# Designing an antibody Fv against YaaA

The binder covers a patch of the S4 domain-containing protein YaaA, from Thermodesulfobacteriota, made up of a helix face, neighbouring loops and a short stretch of strand. Hydrophobic side chains lie there among glutamates and glycines.

Target sequence: MKIDTEFIKLDSFLKAVDVVCSGGEAKIIISEGMVSVNGEVELRRGRKLRPGDRVELGGNSFEVE

Starting Fv: VH: EVQLVQSGAEVKKPGSSVKVSCKASGGSFSTHITSWVRQAPGQGLEWMGGILPIFDLINYAQKFQGRVTITADESTSTAYMELSSLRSEDTAVYYCARPEEGGEGLRIWGQGTLVTVSS VL: NFMLTQPHSVSESPGKTVTISCTRSSGSIRAGLVYWYQQRPGSAPTTVIYRFDERPSGVPDRFSGSIDSSSNSASLTISGLKTEDEADYYCQSMDISLLAYVFGGGTKLTVL

Structure prediction before any mutation:
């Protein structure tokens, strides 16, 4: 997914790639330890993602571009 | 604190089904994963599956796919696990477990439900 | 899909230190949170370490958790061993691709 900004927060990214419908849904999924960034579990909904970062959940992988 | 109370022990015949309940109290039921874990006599812990009720998100361990059904009733804060086509090797203690409030993992455990499958 | 491998048994004398390993077969040990459970005979498991290295209230500080990326493993370390520490110990993590929990095979700790 391409971004026009320097970074995107993880919860906004999950919403933007249509994994969740809202930031509240993203918070729940992230807080349950269901999301990894660059191969490591991420619990911070505000994690800053930059071009080249990879997000994984449920067998799906999404790149920030 | 969150507590999990399970239904009582059951004795079943091969080929039948069992449905174990897990009632949660003292916490937010719908926003946390409730998992089912079993332990056969003298064996290790085995994750069977789990449910995140708010999204109706249900996942099963591959070994149990097709035989296990996990459900939740949000109005009673109760999770259920039904295991069908029972065999003698399904004799085990069945646990439910969930995170503490706002947490993750299997922090809080039910007391366990012994299911004995014998002819 | 990964497995978590633990030694089948470990033993050590009272007052000494033991370390129980938990090695992940594929993907990074950091890809899912690691938990450690103690189980005494006839009882439900209880958590002794969560989130790799955090200790729940009521767990003695002689219990500690760590991870080692080079060996792709987690470890439970128990210092000042007591006879009451004799139990089975399990590690557990999440397979994020399957959204499934994975347990290690368990380690029987004997305090001689």
């Amino acid at each position: 997914m391409k971004i026009d900004t320097e970074f995107i927060k993880l919860d906004s990214f999950l919403k933007a790639v249509d994994v969740v419908c809202s930031g509240g849904e993203a918070k729940i999924i992230i807080s349950e330890g269901m999301v990894s960034v660059n191969g490591e579990v991420e619990l911070r909904r505000g994690r800053k993602l930059r071009p080249g970062d990879r997000v994984e959940l449920g067998g799906n992988s999404f790149e920030v571009e | 604190e969150v507590q999990l109370v399970q239904s009582g022990a059951e004795v079943k015949k091969p080929g039948s089904s069992v449905k174990v309940s897990c009632k949660a109290s003292g916490g937010s039921f719908s926003t946390h994963i409730t998992s089912w874990v079993r332990q056969a006599p003298g064996q290790g812990l085995e994750w069977m599956g789990g449910i995140l009720p708010i999204f109706d998100l249900i996942n099963y361990a591959q070994k149990f796919q097709g035989r296990v059904t996990i459900t939740a009733d949000e109005s009673t804060s109760t999770a259920y696990m039904e295991l069908s086509s029972l065999r003698s090797e399904d004799t085990a203690v069945y646990y439910c477990a969930r995170p503490e409030e706002g947490g993750e993992g299997l922090r809080i455990w039910g007391q366990g439900t012994l299911v004995t499958v014998s002819s | 899909n990964f497995m978590l491998t633990q030694p089948h048994s470990v033993s050590e004398s009272p007052g000494k230190t033991v370390t129980i390993s938990c090695t992940r077969s594929s993907g990074s040990i950091r890809a899912g949170l690691v938990y450690w459970y103690q189980q005494r005979p006839g009882s439900a498991p209880t958590t002794v370490i969560y989130r790799f290295d955090e200790r729940p209230s009521g767990v003695p500080d002689r219990f500690s958790g760590s991870i080692d990326s080079s060996s792709n493993s987690a470890s439970l370390t128990i210092s000042g061993l007591k006879t009451e520490d004799e139990a089975d110990y399990y590690c557990q993590s999440m397979d994020i691709s399957l959204l499934a929990y994975v347990f290690g095979g368990g380690t029987k700790l004997t305090v001689l």

All structures and outcomes here are computed predictions, not assay results. Binder residues carry H: or L: for the heavy or light chain, and target residues have no prefix. Numbering is sequential along each chain, and the template is the best design so far.

## Round 1: L:Gly32Ile

L:Gly32Ile is predicted to impair binding severely. This CDR-L1 glycine grazes Val41, and with isoleucine the complex cannot be modelled reliably. There may be too little room for a bulky, branched side chain.

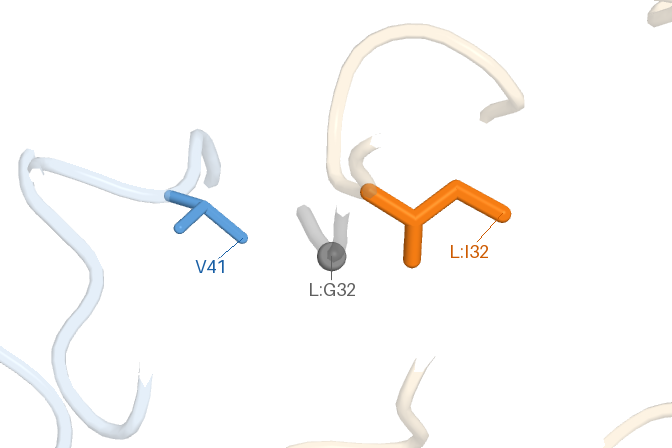
L:Gly32Ile beside Val41, with the old side chain gray, the new one orange and target residues blue. Dashes in these pictures mark polar contacts in a single prediction; only those that persist from model to model count as bonds in the text.

## Round 2: H:Gly103Asp/L:Ser28Ile/L:Phe52Ala

The H:Gly103Asp/L:Ser28Ile/L:Phe52Ala variant is predicted to bind far more weakly than the template. Beforehand, H:Gly103 brushes Ser31 and Glu32, L:Ser28 skims Gly39, and L:Phe52 rests on Val41. The variant has no dependable placement. An acid near Glu32 or the missing ring could be responsible, but the effects cannot be separated.

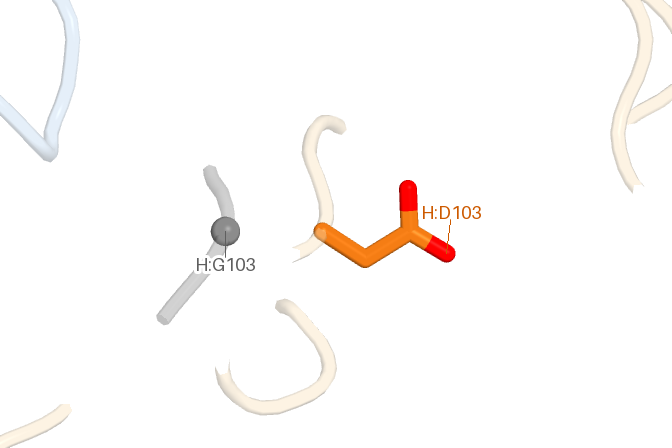
H:Gly103Asp laid onto the template's pose, with no target residue close enough to draw.

## Round 3: L:Ile96Trp

With L:Ile96Trp, predicted affinity declines steeply. In CDR-L3, L:Ile96 lies against Met34, Val35 and Ser36 and makes a backbone hydrogen bond with Gly58. Tryptophan leaves the binding mode uncertain, perhaps because its large ring cannot fit while the backbones stay paired.

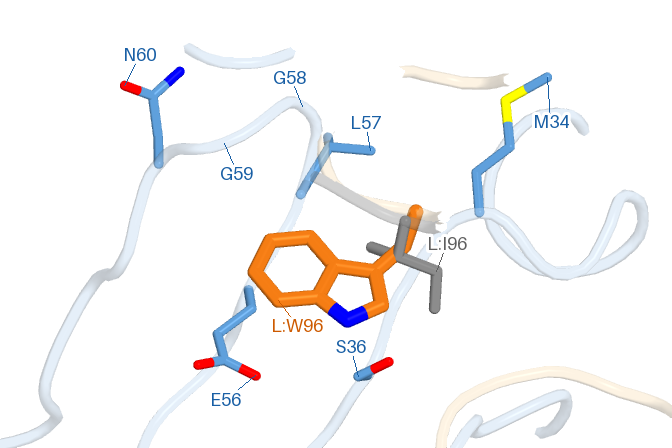
L:Ile96Trp among Met34, Ser36 and the stretch from Glu56 to Asn60.

## Round 4: H:Phe55His

H:Phe55His brings a large predicted impairment. The CDR-H2 phenylalanine covers Glu25, Ile28 and Ile29 on the helix, and no convincing complex emerges with histidine. A smaller, more polar ring probably suits those isoleucines poorly.

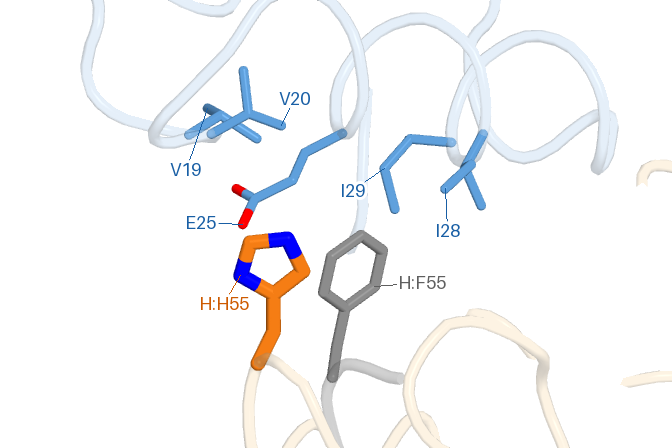
H:Phe55His with Val19, Val20, Glu25, Ile28 and Ile29.

## Round 5: H:Ile33Thr

The H:Ile33Thr variant is predicted to be a stronger binder and becomes the template. In CDR-H1, isoleucine leans on Glu32 and hydrogen-bonds to it through the backbone. Threonine keeps that bond and trades the packing for a side-chain hydrogen bond. In this pose, a hydroxyl appears to be the better partner for the carboxylate.

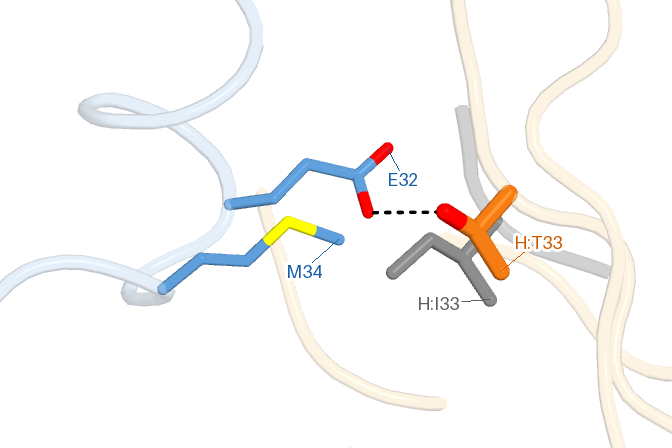
H:Ile33Thr with Glu32 and Met34.

## Round 6: H:Thr31Val/H:Glu104Arg/L:Ser97Arg

For H:Thr31Val/H:Glu104Arg/L:Ser97Arg, computed affinity falls far below the template's. H:Thr31 originally contacts Ile28, H:Glu104 lies against Glu32, and L:Ser97 pairs backbones with Gly59. The variant cannot be placed with confidence. Long arginines may be hard to accommodate, though no single mutation can be blamed.

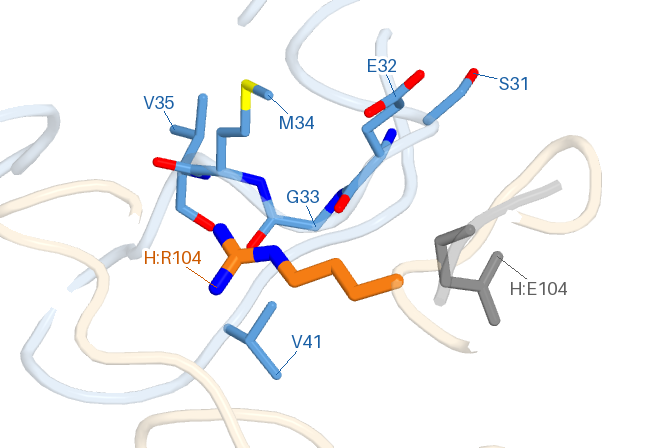
H:Glu104Arg laid onto the template's pose, with Ser31 through Val35 and Val41.

## Round 7: H:Leu52Trp

H:Leu52Trp is expected to impair binding on this template. The CDR-H2 leucine sits on Ile28, whereas tryptophan meets Met34. L:Ile96 gains contact with Ser36, but H:Thr33 loses its hydrogen bonds to Glu32. Fitting the ring in these surroundings seems to cost that polar anchor.

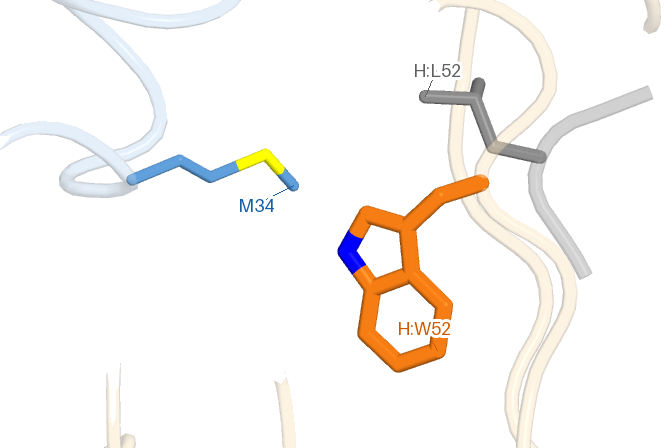
H:Leu52Trp near Met34, with the old binder laid onto the new pose.

## Round 8: H:Thr33Ile/H:Gly102Glu/L:Leu99Trp

The H:Thr33Ile/H:Gly102Glu/L:Leu99Trp variant is modelled as a stronger binder, and all three mutations carry forward. L:Trp99 keeps leucine's contacts with Met34 and Gly58, reaches Leu57 and hydrogen-bonds to the Met34 backbone. H:Glu102 presses against Ser31, which glycine only brushed. The restored H:Ile33 gives up the Glu32 bonds and just grazes Met34.

Elsewhere, L:Leu33 gains Gly33 and L:Ile96 gains Ser36 and Leu57, while H:Glu104 loses its packing with Glu32 and L:Arg51 with Leu43. The indole, which offers both a broad surface and a hydrogen-bond donor, is a plausible contributor, but it is not tested alone.

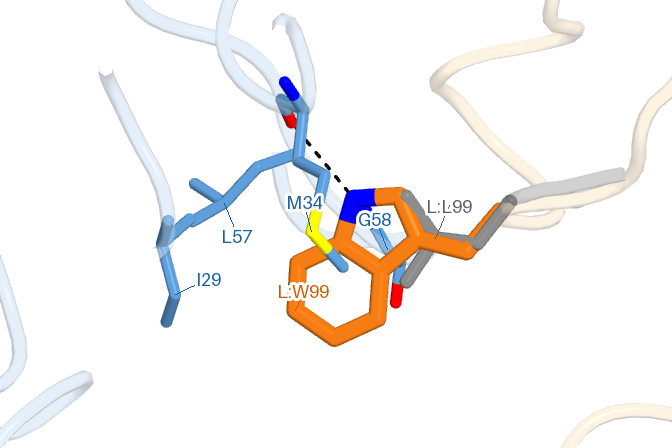
L:Leu99Trp with Ile29, Met34, Leu57 and Gly58.

## Round 9: L:Met94Glu

With L:Met94Glu, predicted affinity declines. The CDR-L3 methionine nestles against Met34, while glutamate only skims Glu32, Gly33 and Val41, and L:Leu33 loses Gly33. New hydrogen bonds from H:His32 to Glu32 and H:Gly103 to Ser31 do not compensate, nor does H:Leu52 meeting Met34. A charge probably substitutes poorly for nonpolar packing here.

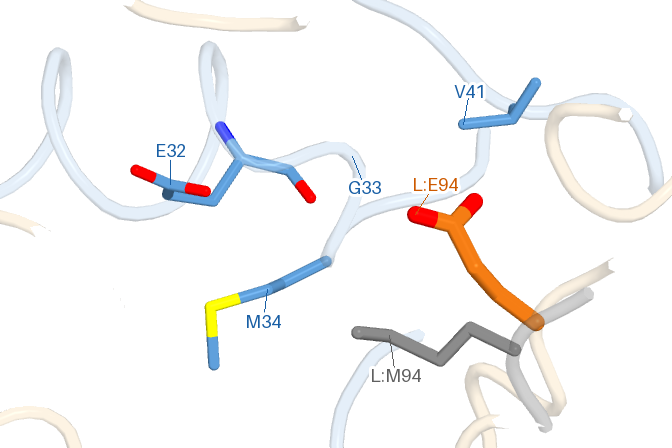
L:Met94Glu with Glu32, Gly33, Met34 and Val41.

## Round 10: H:Leu52Trp

H:Leu52Trp on the current template is a predicted improvement and is kept. Leucine hardly reaches Ile28 here, but tryptophan spreads across Ile28, Ile29, Glu32 and Met34. In exchange, H:Thr31 loosens from Ile28 and L:Ile96 from Leu57.

Compare round 7, where the same mutation costs the H:Thr33 hydrogen bonds. This template no longer has them to lose, which may explain the reversal, although the other round 8 mutations could also matter.

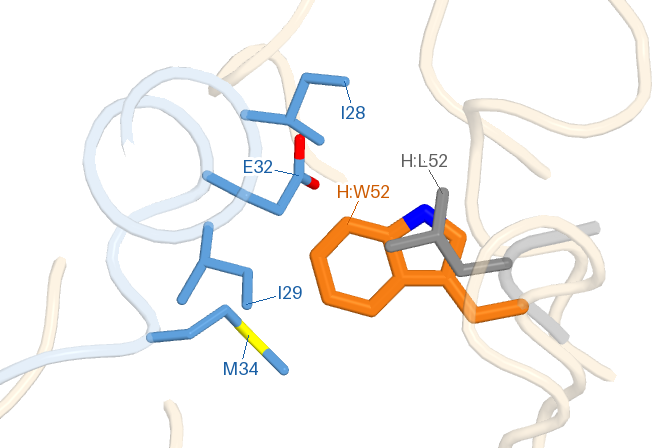
H:Leu52Trp with Ile28, Ile29, Glu32 and Met34.

## Round 11: H:Thr31Ala

The H:Thr31Ala variant is predicted to bind about as well as the template, which stays unchanged. Either residue makes only glancing contact with Ile28, so trimming the side chain apparently costs little.

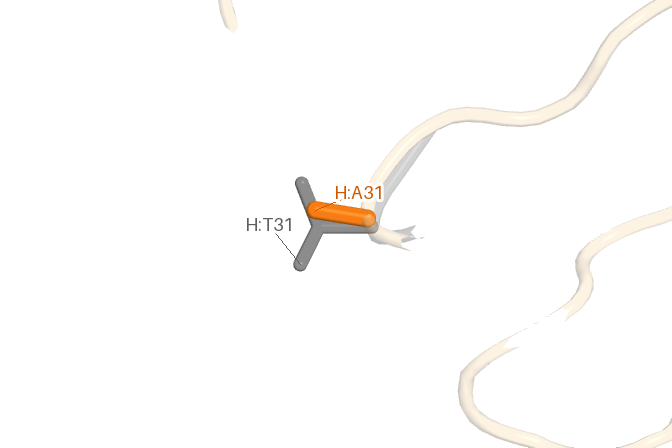
H:Thr31Ala, with no target residue near enough to show.

## Round 12: L:Gly32Ser

For L:Gly32Ser, computed affinity holds about level, and glycine stays. Both residues touch Val41 lightly. L:Ala31 gains a backbone hydrogen bond with Val41 and L:Trp99 reaches Ile29, while L:Ile96 loses Val41. Together with round 1, this suggests the position has room for only a small residue.

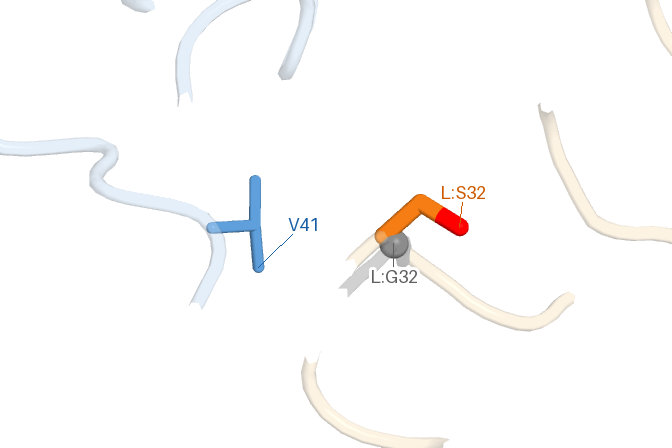
L:Gly32Ser beside Val41.

## Round 13: H:Pro99Asn

H:Pro99Asn is predicted to be a wash and is not kept. In CDR-H3, asparagine turns proline's faint contact with Glu32 into a hydrogen bond. That bond may only repay the cost of stripping water from the polar groups.

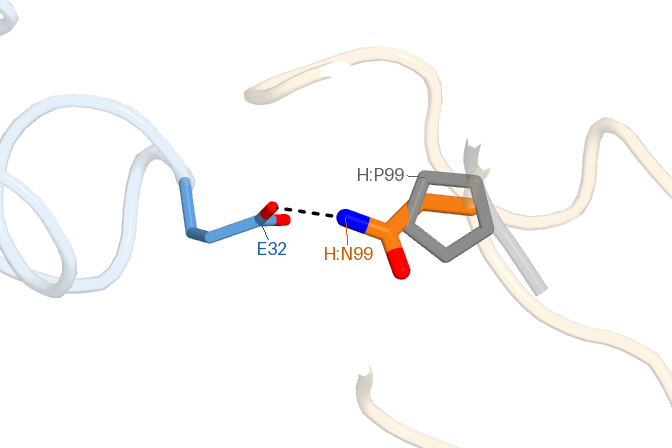
H:Pro99Asn beside Glu32.

## Round 14: L:Ser28Glu

The L:Ser28Glu variant is modelled as binding much like the template, so serine remains. Serine skirts Gly39 and Glu40, and glutamate skirts only Gly39. At this edge of the interface, the charge can probably stay in solvent.

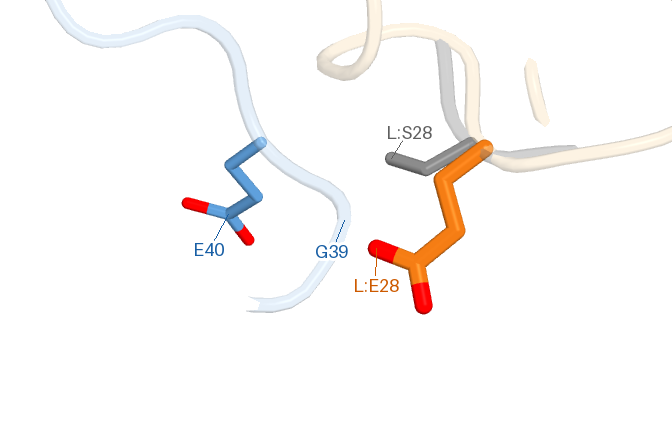
L:Ser28Glu with Gly39 and Glu40.

## Round 15: L:Ala31Pro

With L:Ala31Pro, predicted affinity drops sharply. Alanine lightly contacts Ser36, Gly39, Glu40 and Val41, and the proline variant yields no trustworthy complex. Proline restricts the backbone and lacks an amide hydrogen, so it may distort CDR-L1 where neighbouring L:Arg30 pairs with Val41.

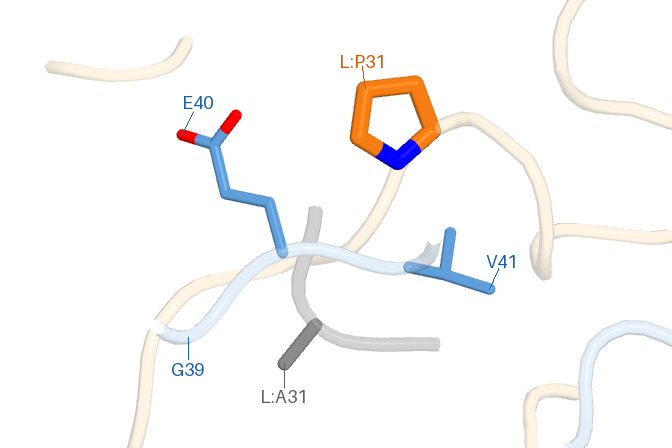
L:Ala31Pro laid onto the template's pose, with Gly39, Glu40 and Val41.

## Round 16: H:Phe55Leu/H:Gly103Gln/L:Leu33Ser

H:Phe55Leu/H:Gly103Gln/L:Leu33Ser is expected to impair binding. H:Leu55 still covers Glu25, Ile28 and Ile29. H:Gln103 trades glycine's backbone hydrogen bond to Glu32 for contact with Ser31. L:Leu33 fits against Gly33, Val41 and Leu43, but serine scarcely reaches the latter two.

H:Ile54 gains Ile28 and L:Arg51 gains Leu43, while H:Ile33 loses Met34 and H:Trp52 loses Ile28 and Ile29. Reduced hydrophobic packing is a likely cause, though each mutation's share is unknown.

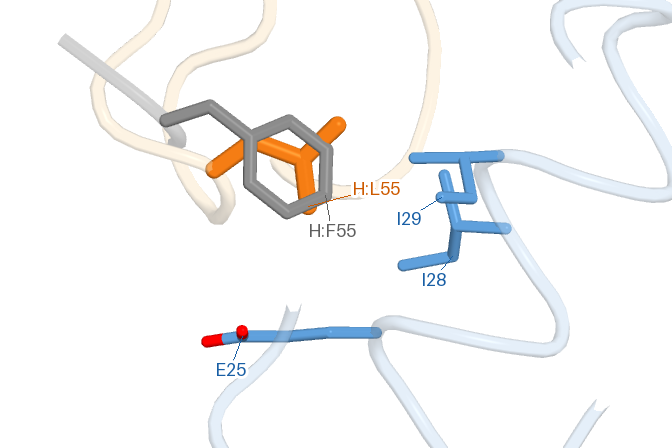
H:Phe55Leu with Glu25, Ile28 and Ile29.

## Round 17: L:Arg51Pro

The L:Arg51Pro variant is predicted to be a weaker binder than the template. Arginine only brushes Leu43, and proline makes no lasting target contact. Next door, L:Phe52 comes off Val41, suggesting that proline reshapes CDR-L2 at its neighbour's expense.

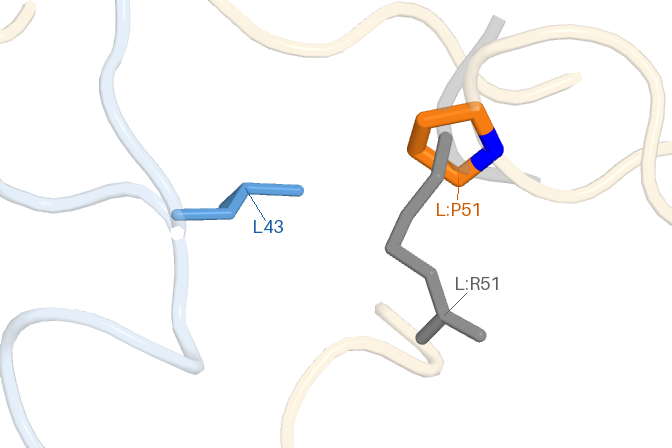
L:Arg51Pro beside Leu43.

## Round 18: H:Trp52Ser

For H:Trp52Ser, computed affinity declines. Serine holds none of tryptophan's contacts with Ile28, Ile29, Glu32 and Met34. H:Ile33 also loses Met34, and H:Phe55 loses Glu25 and Ile28. H:Pro53 picks up Ile28 and Met34, and H:Ile54 meets Glu25, without making up the difference. The large ring seems both to cover the helix and to help position its neighbours.

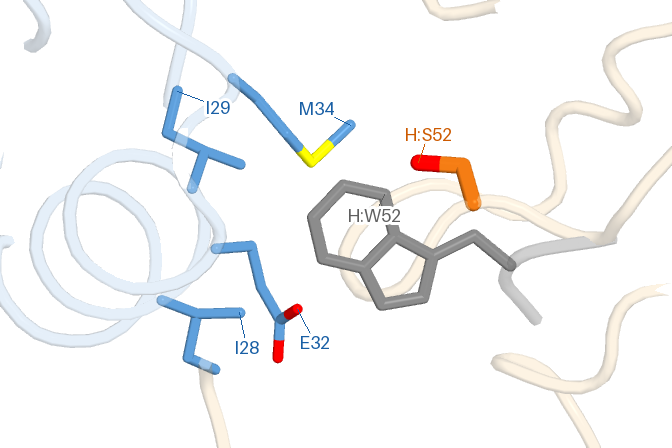
H:Trp52Ser with Ile28, Ile29, Glu32 and Met34.

## The final design

The best design is the round 10 template, predicted to bind far better than the start. It carries H:Leu52Trp/H:Gly102Glu/L:Leu99Trp, with H:Ile33 back to its original identity.

Final Fv: VH: EVQLVQSGAEVKKPGSSVKVSCKASGGSFSTHITSWVRQAPGQGLEWMGGIWPIFDLINYAQKFQGRVTITADESTSTAYMELSSLRSEDTAVYYCARPEEEGEGLRIWGQGTLVTVSS VL: NFMLTQPHSVSESPGKTVTISCTRSSGSIRAGLVYWYQQRPGSAPTTVIYRFDERPSGVPDRFSGSIDSSSNSASLTISGLKTEDEADYYCQSMDISLWAYVFGGGTKLTVL

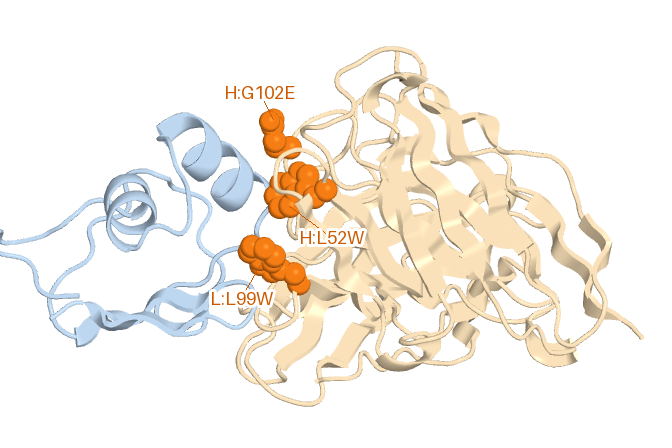
The final complex, with the target pale blue, the binder pale orange and side chains that differ from the start as orange spheres.

## What this target wants

The predictions favor broad hydrophobic cover of Ile28, Ile29 and Met34. The aromatic H:Phe55 and H:Trp52 lie over the helix, although the tryptophan helps only after the round 8 changes. L:Met94, L:Ile96 and L:Trp99 gather around Met34, with the benefit of L:Trp99 and H:Glu102 shown only as part of a combined change. Nonpolar L:Leu33 and L:Phe52 cover Val41. Backbone hydrogen bonds secure the loops, joining L:Arg30 to Val41, L:Ile96 to Gly58 and L:Ser97 to Gly59.

The predictions disfavor polar replacements for H:Trp52, H:Phe55 or L:Met94, much greater bulk at L:Gly32 or L:Ile96, and proline at L:Ala31 or L:Arg51. Peripheral H:Thr31 and L:Ser28 tolerate the single mutations tried, without gain, and an added hydrogen bond to Glu32 does not reliably improve predicted binding.